Biochemist: This site sets acidic side chains among hydrophobic ones on a mostly helical surface, so a binder must cover nonpolar patches without leaving charges buried and unpaired. The target is 5-carboxymethyl-2-hydroxymuconate isomerase from Robiginitomaculaceae, and the binder is a nanobody, numbered sequentially along its chain.

Target: MPHIIVEHSKGIAKTLYIQRLLGHLHEAAMAMPALPTGGIRTRAQSFERYRVGDGVLGREFIYITVRIGQGREDATKREIGDVLFKVLTDFTKEHFDAGNPLSLGLELQEIKKDWTWKKNNIHDIIKGTSNG

Starting nanobody: QVQLVESGGGLVQAEGSLRLSCLVSGDSFNPYFMGWYRQAPGKQREFVARISIVDVIHYADSVRGRFTISKDNSKKTLYLQMGSLQPEDTAVYYCRLIYLGSYWGQGTQVTVSS

In silico complex, binder last:
């Protein structure tokens, strides 16, 4: 049951289309077998009130929290983090090239198997299609 | 900006081999995934193999042990070495690349005769 949670400053959404970032993250996640497609939840939260770094206005941030069930090997977790962070850095490349202040981050968290509850019919609905 | 051109398809006898190539043209980039899909007549397109930017490889069960995916970054080329080909491998094979969006090649026909 993978969660891809994008937290961002409201200011960055004036210049970047966050819904498109979610689309890219979701597409990359669907390409990783360790992230069962029917369980992927990709979403964003905008923060109206924030400060970044030295607190000067115009400093922006985007932070991704990836939450997955425990039990995957370290190499698999490393791939997930590396791929999804690369999506973020590629998506924002022009911001950095222009010298605009932006702070990016990603954290991977594991959910303990004994402390999660699920009911999901999306896996079954998808089985009738070959989306790889 | 990004174009994928497959080559190497053709007619081959059962138990034969083919090597597919996918040339990636366009600006310099590092895709998150490159892979192969195939579509037999009257069927949906299905996953065959993929390789990630960190060189993790996955195969569909139906081709594991017979097909080998590889890439050559200096030539910007993705390969699929297909061995022990059977008539059920007959399909149009498509190269796919994922990098801020999904990109597909035009496809190359592979026909395996008995």
């Amino acid at each position: 049951m993978p969660h891809i949670i994008v937290e961002h400053s409201k200011g960055i959404a004036k210049t970047l289309y966050i819904q498109r970032l979610l689309g890219h993250l979701h597409e990359a996640a669907m390409a990783m077998p360790a992230l069962p497609t029917g369980g992927i939840r990709t979403r964003a939260q905008s923060f109206e009130r924030y400060r970044v770094g030295d607190g000067v206005l115009g400093r922006e941030f985007i932070y991704i929290t990836v939450r997955i069930g425990q039990g995957r090997e370290d190499a698999t977790k490393r791939e997930i983090g590396d791929v999804l962070f690369k999506v973020l850095t590629d998506f924002t490349k022009e911001h950095f090239d222009a010298g605009n202040p932006l702070s990016l981050g990603l954290e991977l968290q594991e959910i303990k198997k004994d402390w999660t509850w699920k009911k999901n019919n999306i896996h079954d609905i998808i089985k009738g299609t070959s989306n790889g | 900006q990004v174009q994928l051109v497959e080559s190497g398809g053709g007619l081959v006898q059962a138990e034969g081999s083919l090597r597919l190539s996918c040339l990636v043209s366009g600006d310099s980039f590092n895709p998150y995934f490159m892979g192969w899909y195939r579509q037999a007549p009257g069927k949906q397109r299905e996953f065959v193999a993929r390789i990630s930017i960190v060189d993790v490889i996955h195969y569909a069960d139906s081709v594991r042990g017979r097909f080998t995916i590889s890439k050559d970054n200096s030539k910007k080329t993705l390969y699929l070495q297909m061995g022990s080909l059977q008539p059920e491998d007959t399909a149009v094979y498509y190269c796919r690349l994922i990098y801020l969006g999904s990109y597909w090649g035009q496809g190359t026909q592979v026909t395996v005769s008995s």

Structural biologist: Every structure and outcome here is computed, not measured. Each trial alters the template, meaning the best design so far.

Biochemist: What comes of N30G with G101S?

Structural biologist: In CDR1, N30 grazes target K86, while in CDR3 the G101 backbone hydrogen-bonds to target H24. The pair scores below the template. No reliable pose emerges, so the cause is unclear.

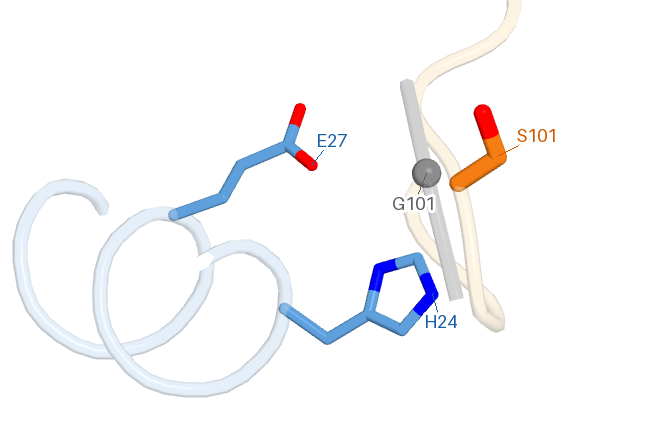
G101S overlaid on the template's pose near H24 and E27, with old side chains gray, new ones orange and target residues blue. Dashes in these pictures mark polar contacts in a single prediction; a bond that most other predictions lack is treated as absent in the text.

Biochemist: And R50K with H58I, in CDR2?

Structural biologist: R50 lies against target A31 and hydrogen-bonds to its backbone, and H58 rests on target P33. This scores far below the template, with no dependable placement. Perhaps lysine cannot reproduce arginine's hold, though losing the histidine ring could matter too.

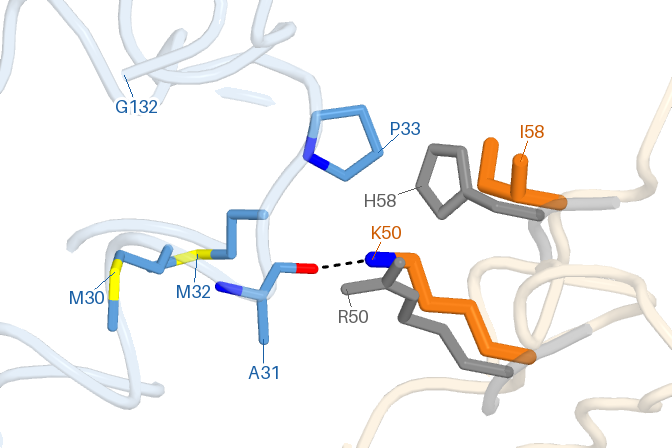
R50K and H58I beside target M30, A31, M32, P33 and G132.

Biochemist: What about F33W with V54I?

Structural biologist: F33, in CDR1, covers target A31, M32 and V83, and V54, in CDR2, meets target E79. The variant scores far below the template. Its pose is uncertain, but both side chains grow, so crowding is plausible.

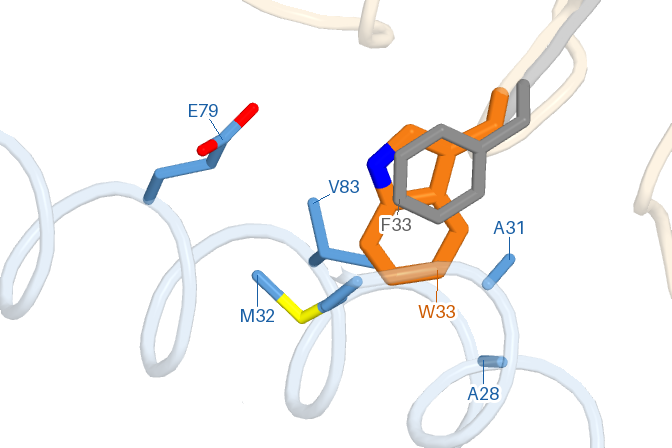
F33W with target A28, A31, M32, E79 and V83.

Biochemist: Suppose F33W comes with S102D instead.

Structural biologist: S102, in CDR3, hydrogen-bonds to target E27 through both backbone and side chain. The score falls below the template's, again without a trustworthy pose. Tryptophan may be too bulky, or aspartate may repel E27.

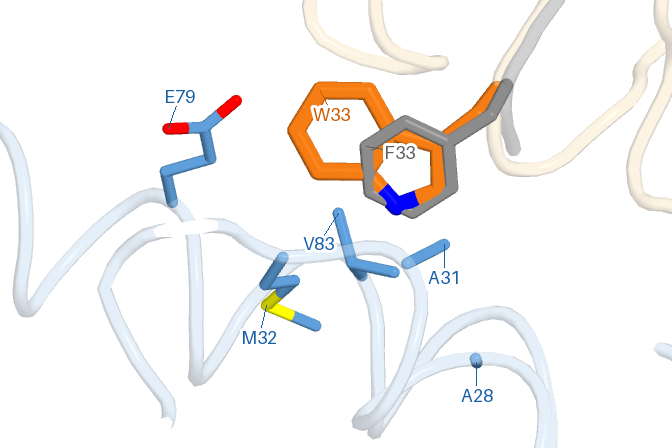
F33W, from the pairing with S102D, near target A28, A31, M32, E79 and V83.

Biochemist: How does N30Q with I53L fare?

Structural biologist: N30 only brushes target K86, and I53, in CDR2, leans on the same lysine. This pair scores above the template and replaces it. Q30 still makes only glancing contact, while L53 reaches target V83 as well as K86. Branching farther from the backbone may suit that patch, although neither substitution is tested alone.

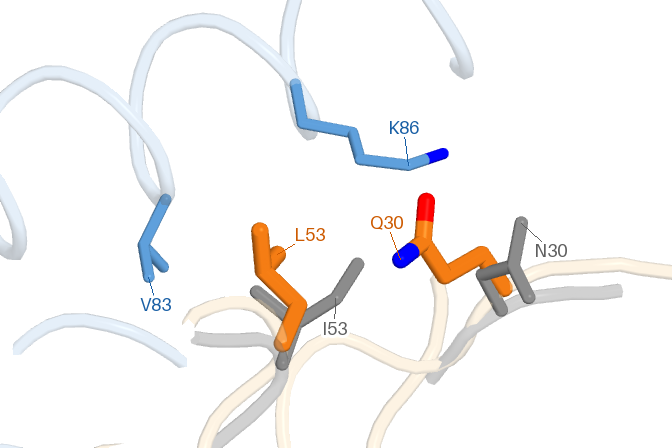
I53L and N30Q beside target V83 and K86.

Biochemist: Next, S52F with I98L?

Structural biologist: S52, in CDR2, hydrogen-bonds to target E79, and I98, in CDR3, sits against target E27. The result scores far below the template. L98 stays on E27, while F52 spreads over target A31, M32, P33 and E79 without the hydrogen bond. Binder Y32 loses target D90, and binder F33 loses target M32, suggesting that the added ring displaces its neighbours.

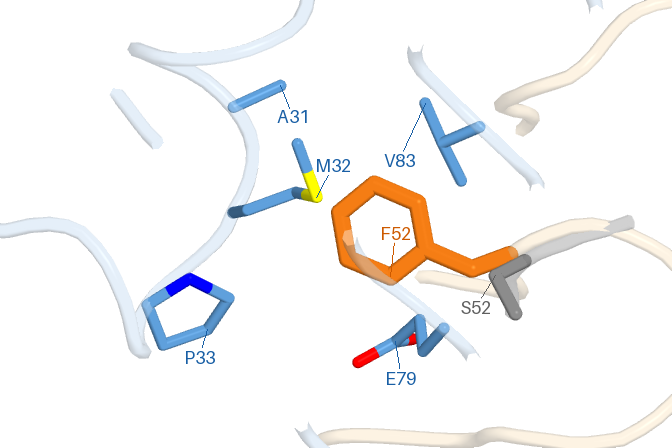
S52F among target A31, M32, P33, E79 and V83.

Biochemist: And I98L with the reversion L53I?

Structural biologist: L53 touches target V83 and K86, and I98 touches target E27. Together they score far below the template. I53 gives up V83, while L98 keeps E27 and adds target A28. The lost contact may count, but I98L recurs in two large drops, so it is suspect too.

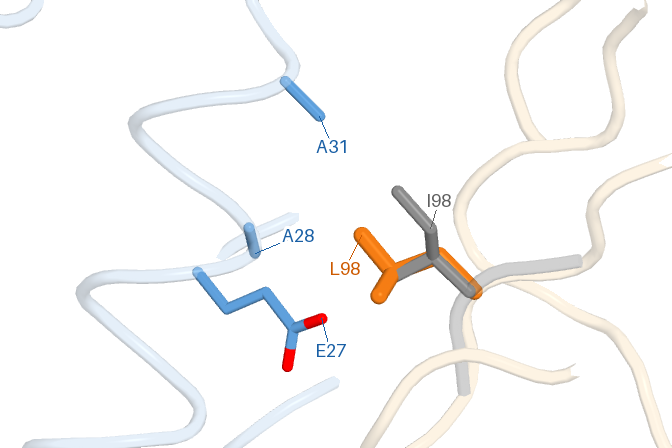
I98L next to target E27, A28 and A31.

Biochemist: What do Y99H and G101H do in CDR3?

Structural biologist: Y99 lies on target D90, and the G101 backbone bonds to target E27 in this template. The histidines score below it. H99 gains a hydrogen bond to D90, but H101 has no lasting contact, and binder I98 leaves E27. The loop may need glycine's flexibility to approach the helix.

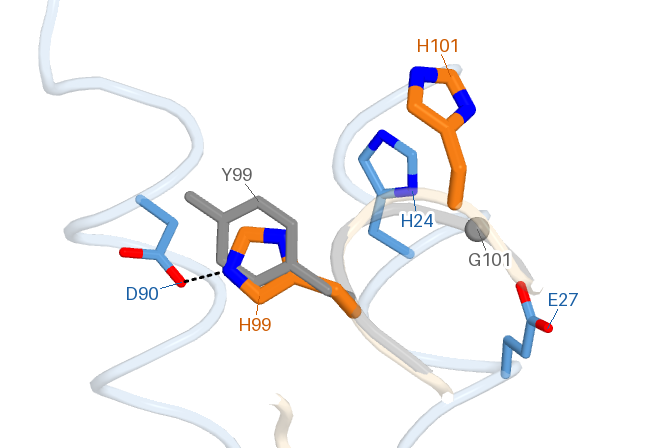
Y99H and G101H with target H24, E27 and D90.

Biochemist: How about D55G with V56T, in CDR2?

Structural biologist: D55 has no stable partner, and V56 rests against target E79. This combination scores above the template and is carried forward. G55 stays out of contact, and binder V54 loses target D82, but T56 keeps its packing and adds a hydrogen bond to E79. A hydroxyl on a valine-sized side chain probably suits that carboxylate, and removing an acid near an acidic surface may also help.

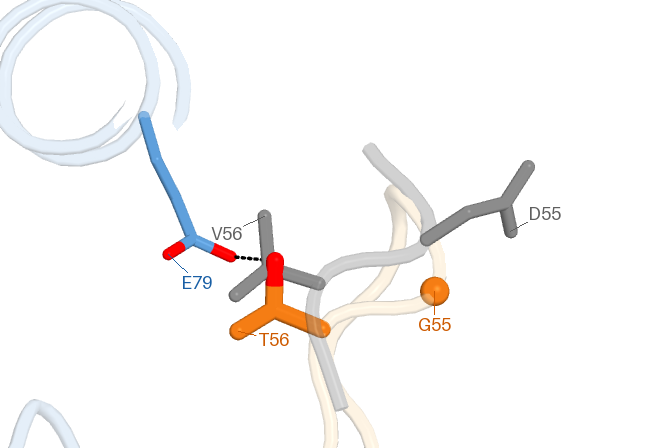
V56T and D55G near target E79.

Biochemist: What happens with R96K and Y99V?

Structural biologist: R96, in CDR3, forms a salt bridge with target E27, and Y99 covers target D90. The design scores far below the template. Neither replacement holds a contact. Both are shorter and probably fall short of their partners, even though lysine preserves the charge.

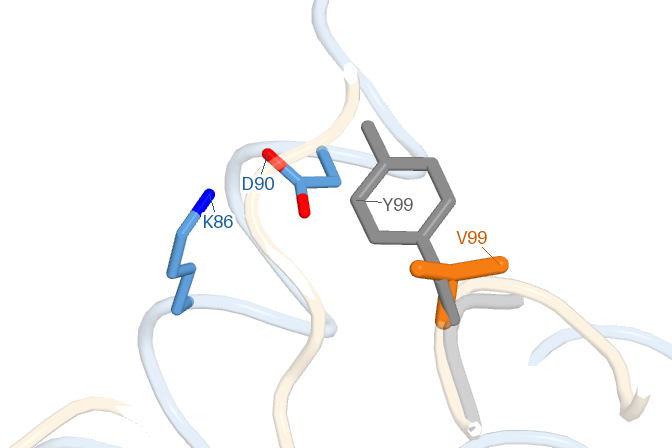
Y99V with target K86 and D90.

Biochemist: And Y99K with L100F?

Structural biologist: Y99 meets target D90, and L100 nestles against target H24, D90 and F91. They score below the template. K99 ends up near target K86, where like charges presumably repel. F100 keeps leucine's partners, but binder R96 loses its salt bridge and binder S102 its side-chain bond to target E27.

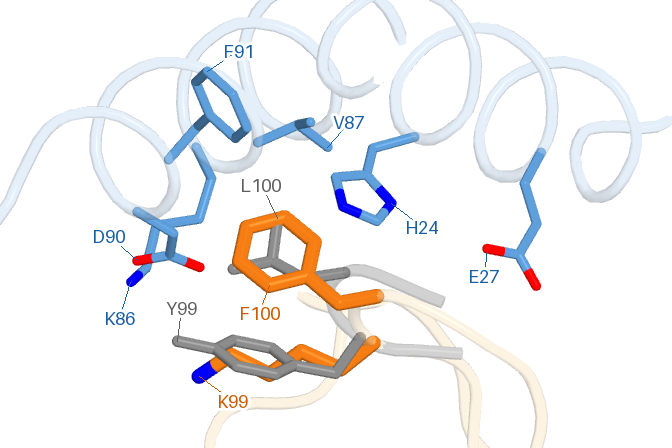
L100F and Y99K among target H24, E27, K86, V87, D90 and F91.

Biochemist: What of F33L with I98Y?

Structural biologist: F33 now spans target A28, A31, M32 and V83, and I98 abuts target E27. This one scores far below the template, and its pose is unresolved. Leucine might underfill the hydrophobic patch, or tyrosine might crowd E27.

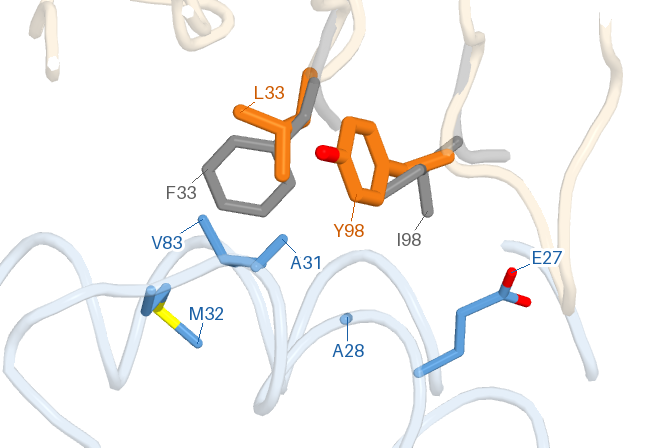
F33L and I98Y overlaid on the template's pose, with target E27, A28, A31, M32 and V83.

Biochemist: Suppose L100F is paired with S102D.

Structural biologist: L100 touches target H24, D90 and F91, and S102 bonds twice to target E27. The score lands far below the template's. F100 finds no new partner, and D102 keeps the backbone bond but puts negative charge beside E27. That likely repulsion comes with loss of the binder's R96 salt bridge.

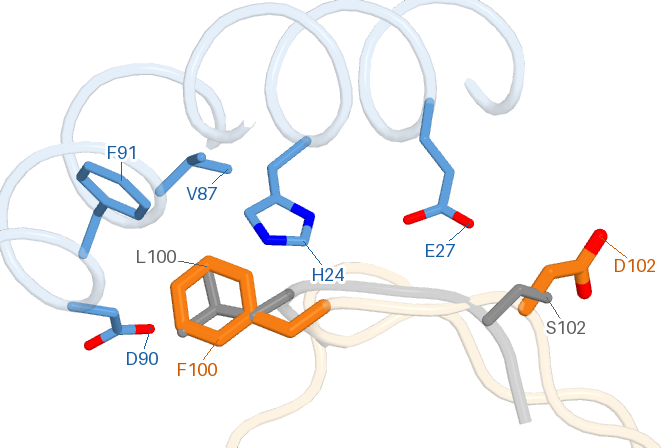
L100F and S102D near target H24, E27, V87, D90 and F91.

Biochemist: And L100F with the reversion G55D?

Structural biologist: G55 has no steady partner, and L100 has the same three. Again the pair scores far below the template. D55 makes no lasting contact, and F100 keeps those three, yet binder R96 loses target E27. That bridge breaks in every L100F variant, so the larger ring may shift CDR3, though the restored acid could also cost something.

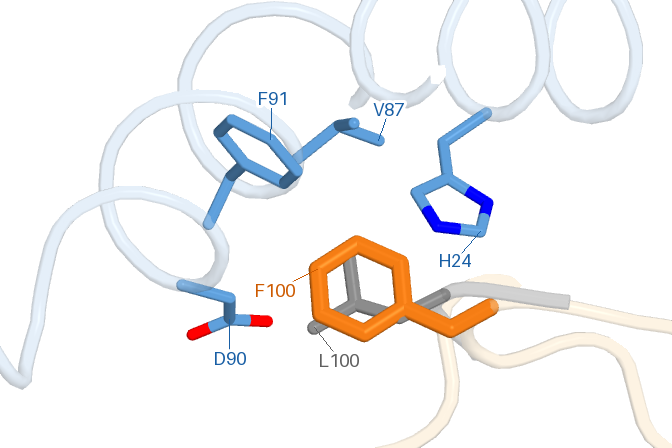
L100F against target H24, V87, D90 and F91.

Biochemist: What about F29I with M34L, in CDR1?

Structural biologist: Neither old residue has a persistent contact with the target. The pair scores above the template and is kept. The new residues make none either, although the binder's G101 backbone gains a bond to target E27. Direct contacts do not explain this result; altered packing within the nanobody might.

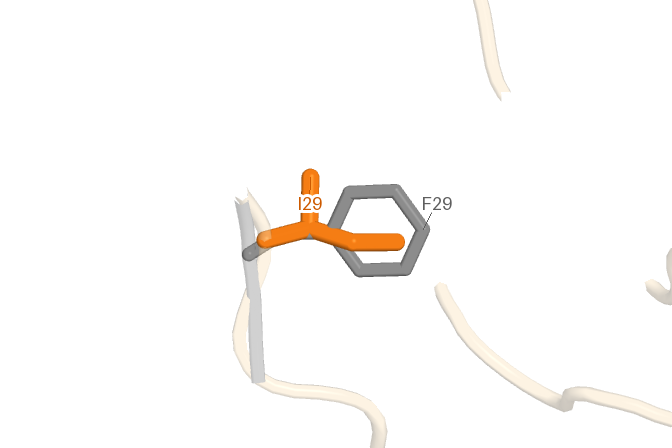
F29I, with no target residue close enough to be drawn.

Biochemist: Which design is best overall?

Structural biologist: That one, carrying F29I, N30Q, M34L, I53L, D55G and V56T. It scores far above the start, and its predicted interface is moderately confident.

Final nanobody: QVQLVESGGGLVQAEGSLRLSCLVSGDSIQPYFLGWYRQAPGKQREFVARISLVGTIHYADSVRGRFTISKDNSKKTLYLQMGSLQPEDTAVYYCRLIYLGSYWGQGTQVTVSS

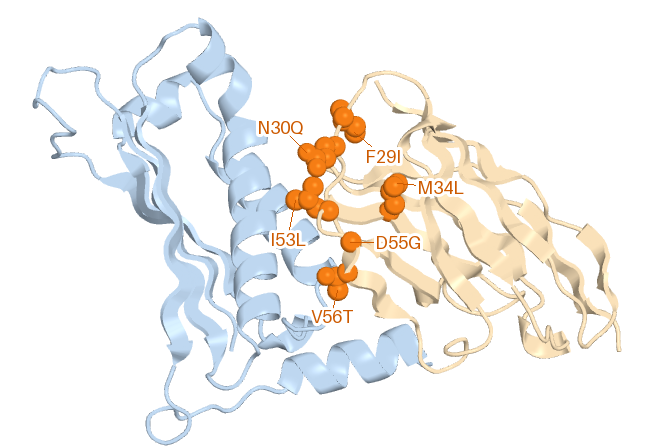
The final complex, with the target pale blue, the binder pale orange and side chains that differ from the start as orange spheres.

Biochemist: So what does this target want from a binder?

Structural biologist: The predictions favor hydrogen-bond donors facing its acids: binder R96, S102 and the G101 backbone at target E27, binder S52 and T56 at target E79, and binder Y32 at target D90, with Y99 packed alongside. Binder R50 holds the backbone of target A31.

The nonpolar patches appear to want a close fit: binder F33 over target A28, A31, M32 and V83, binder L53 on target V83 and K86, and binder L100 against target H24 and F91.

Since substitutions come in pairs, individual credit is an inference. Still, the predictions argue for keeping I98, and against extra bulk at binder positions 33, 52, 100 and 101, shorter replacements for either arginine, an acid beside target E27 or a lysine beside target K86.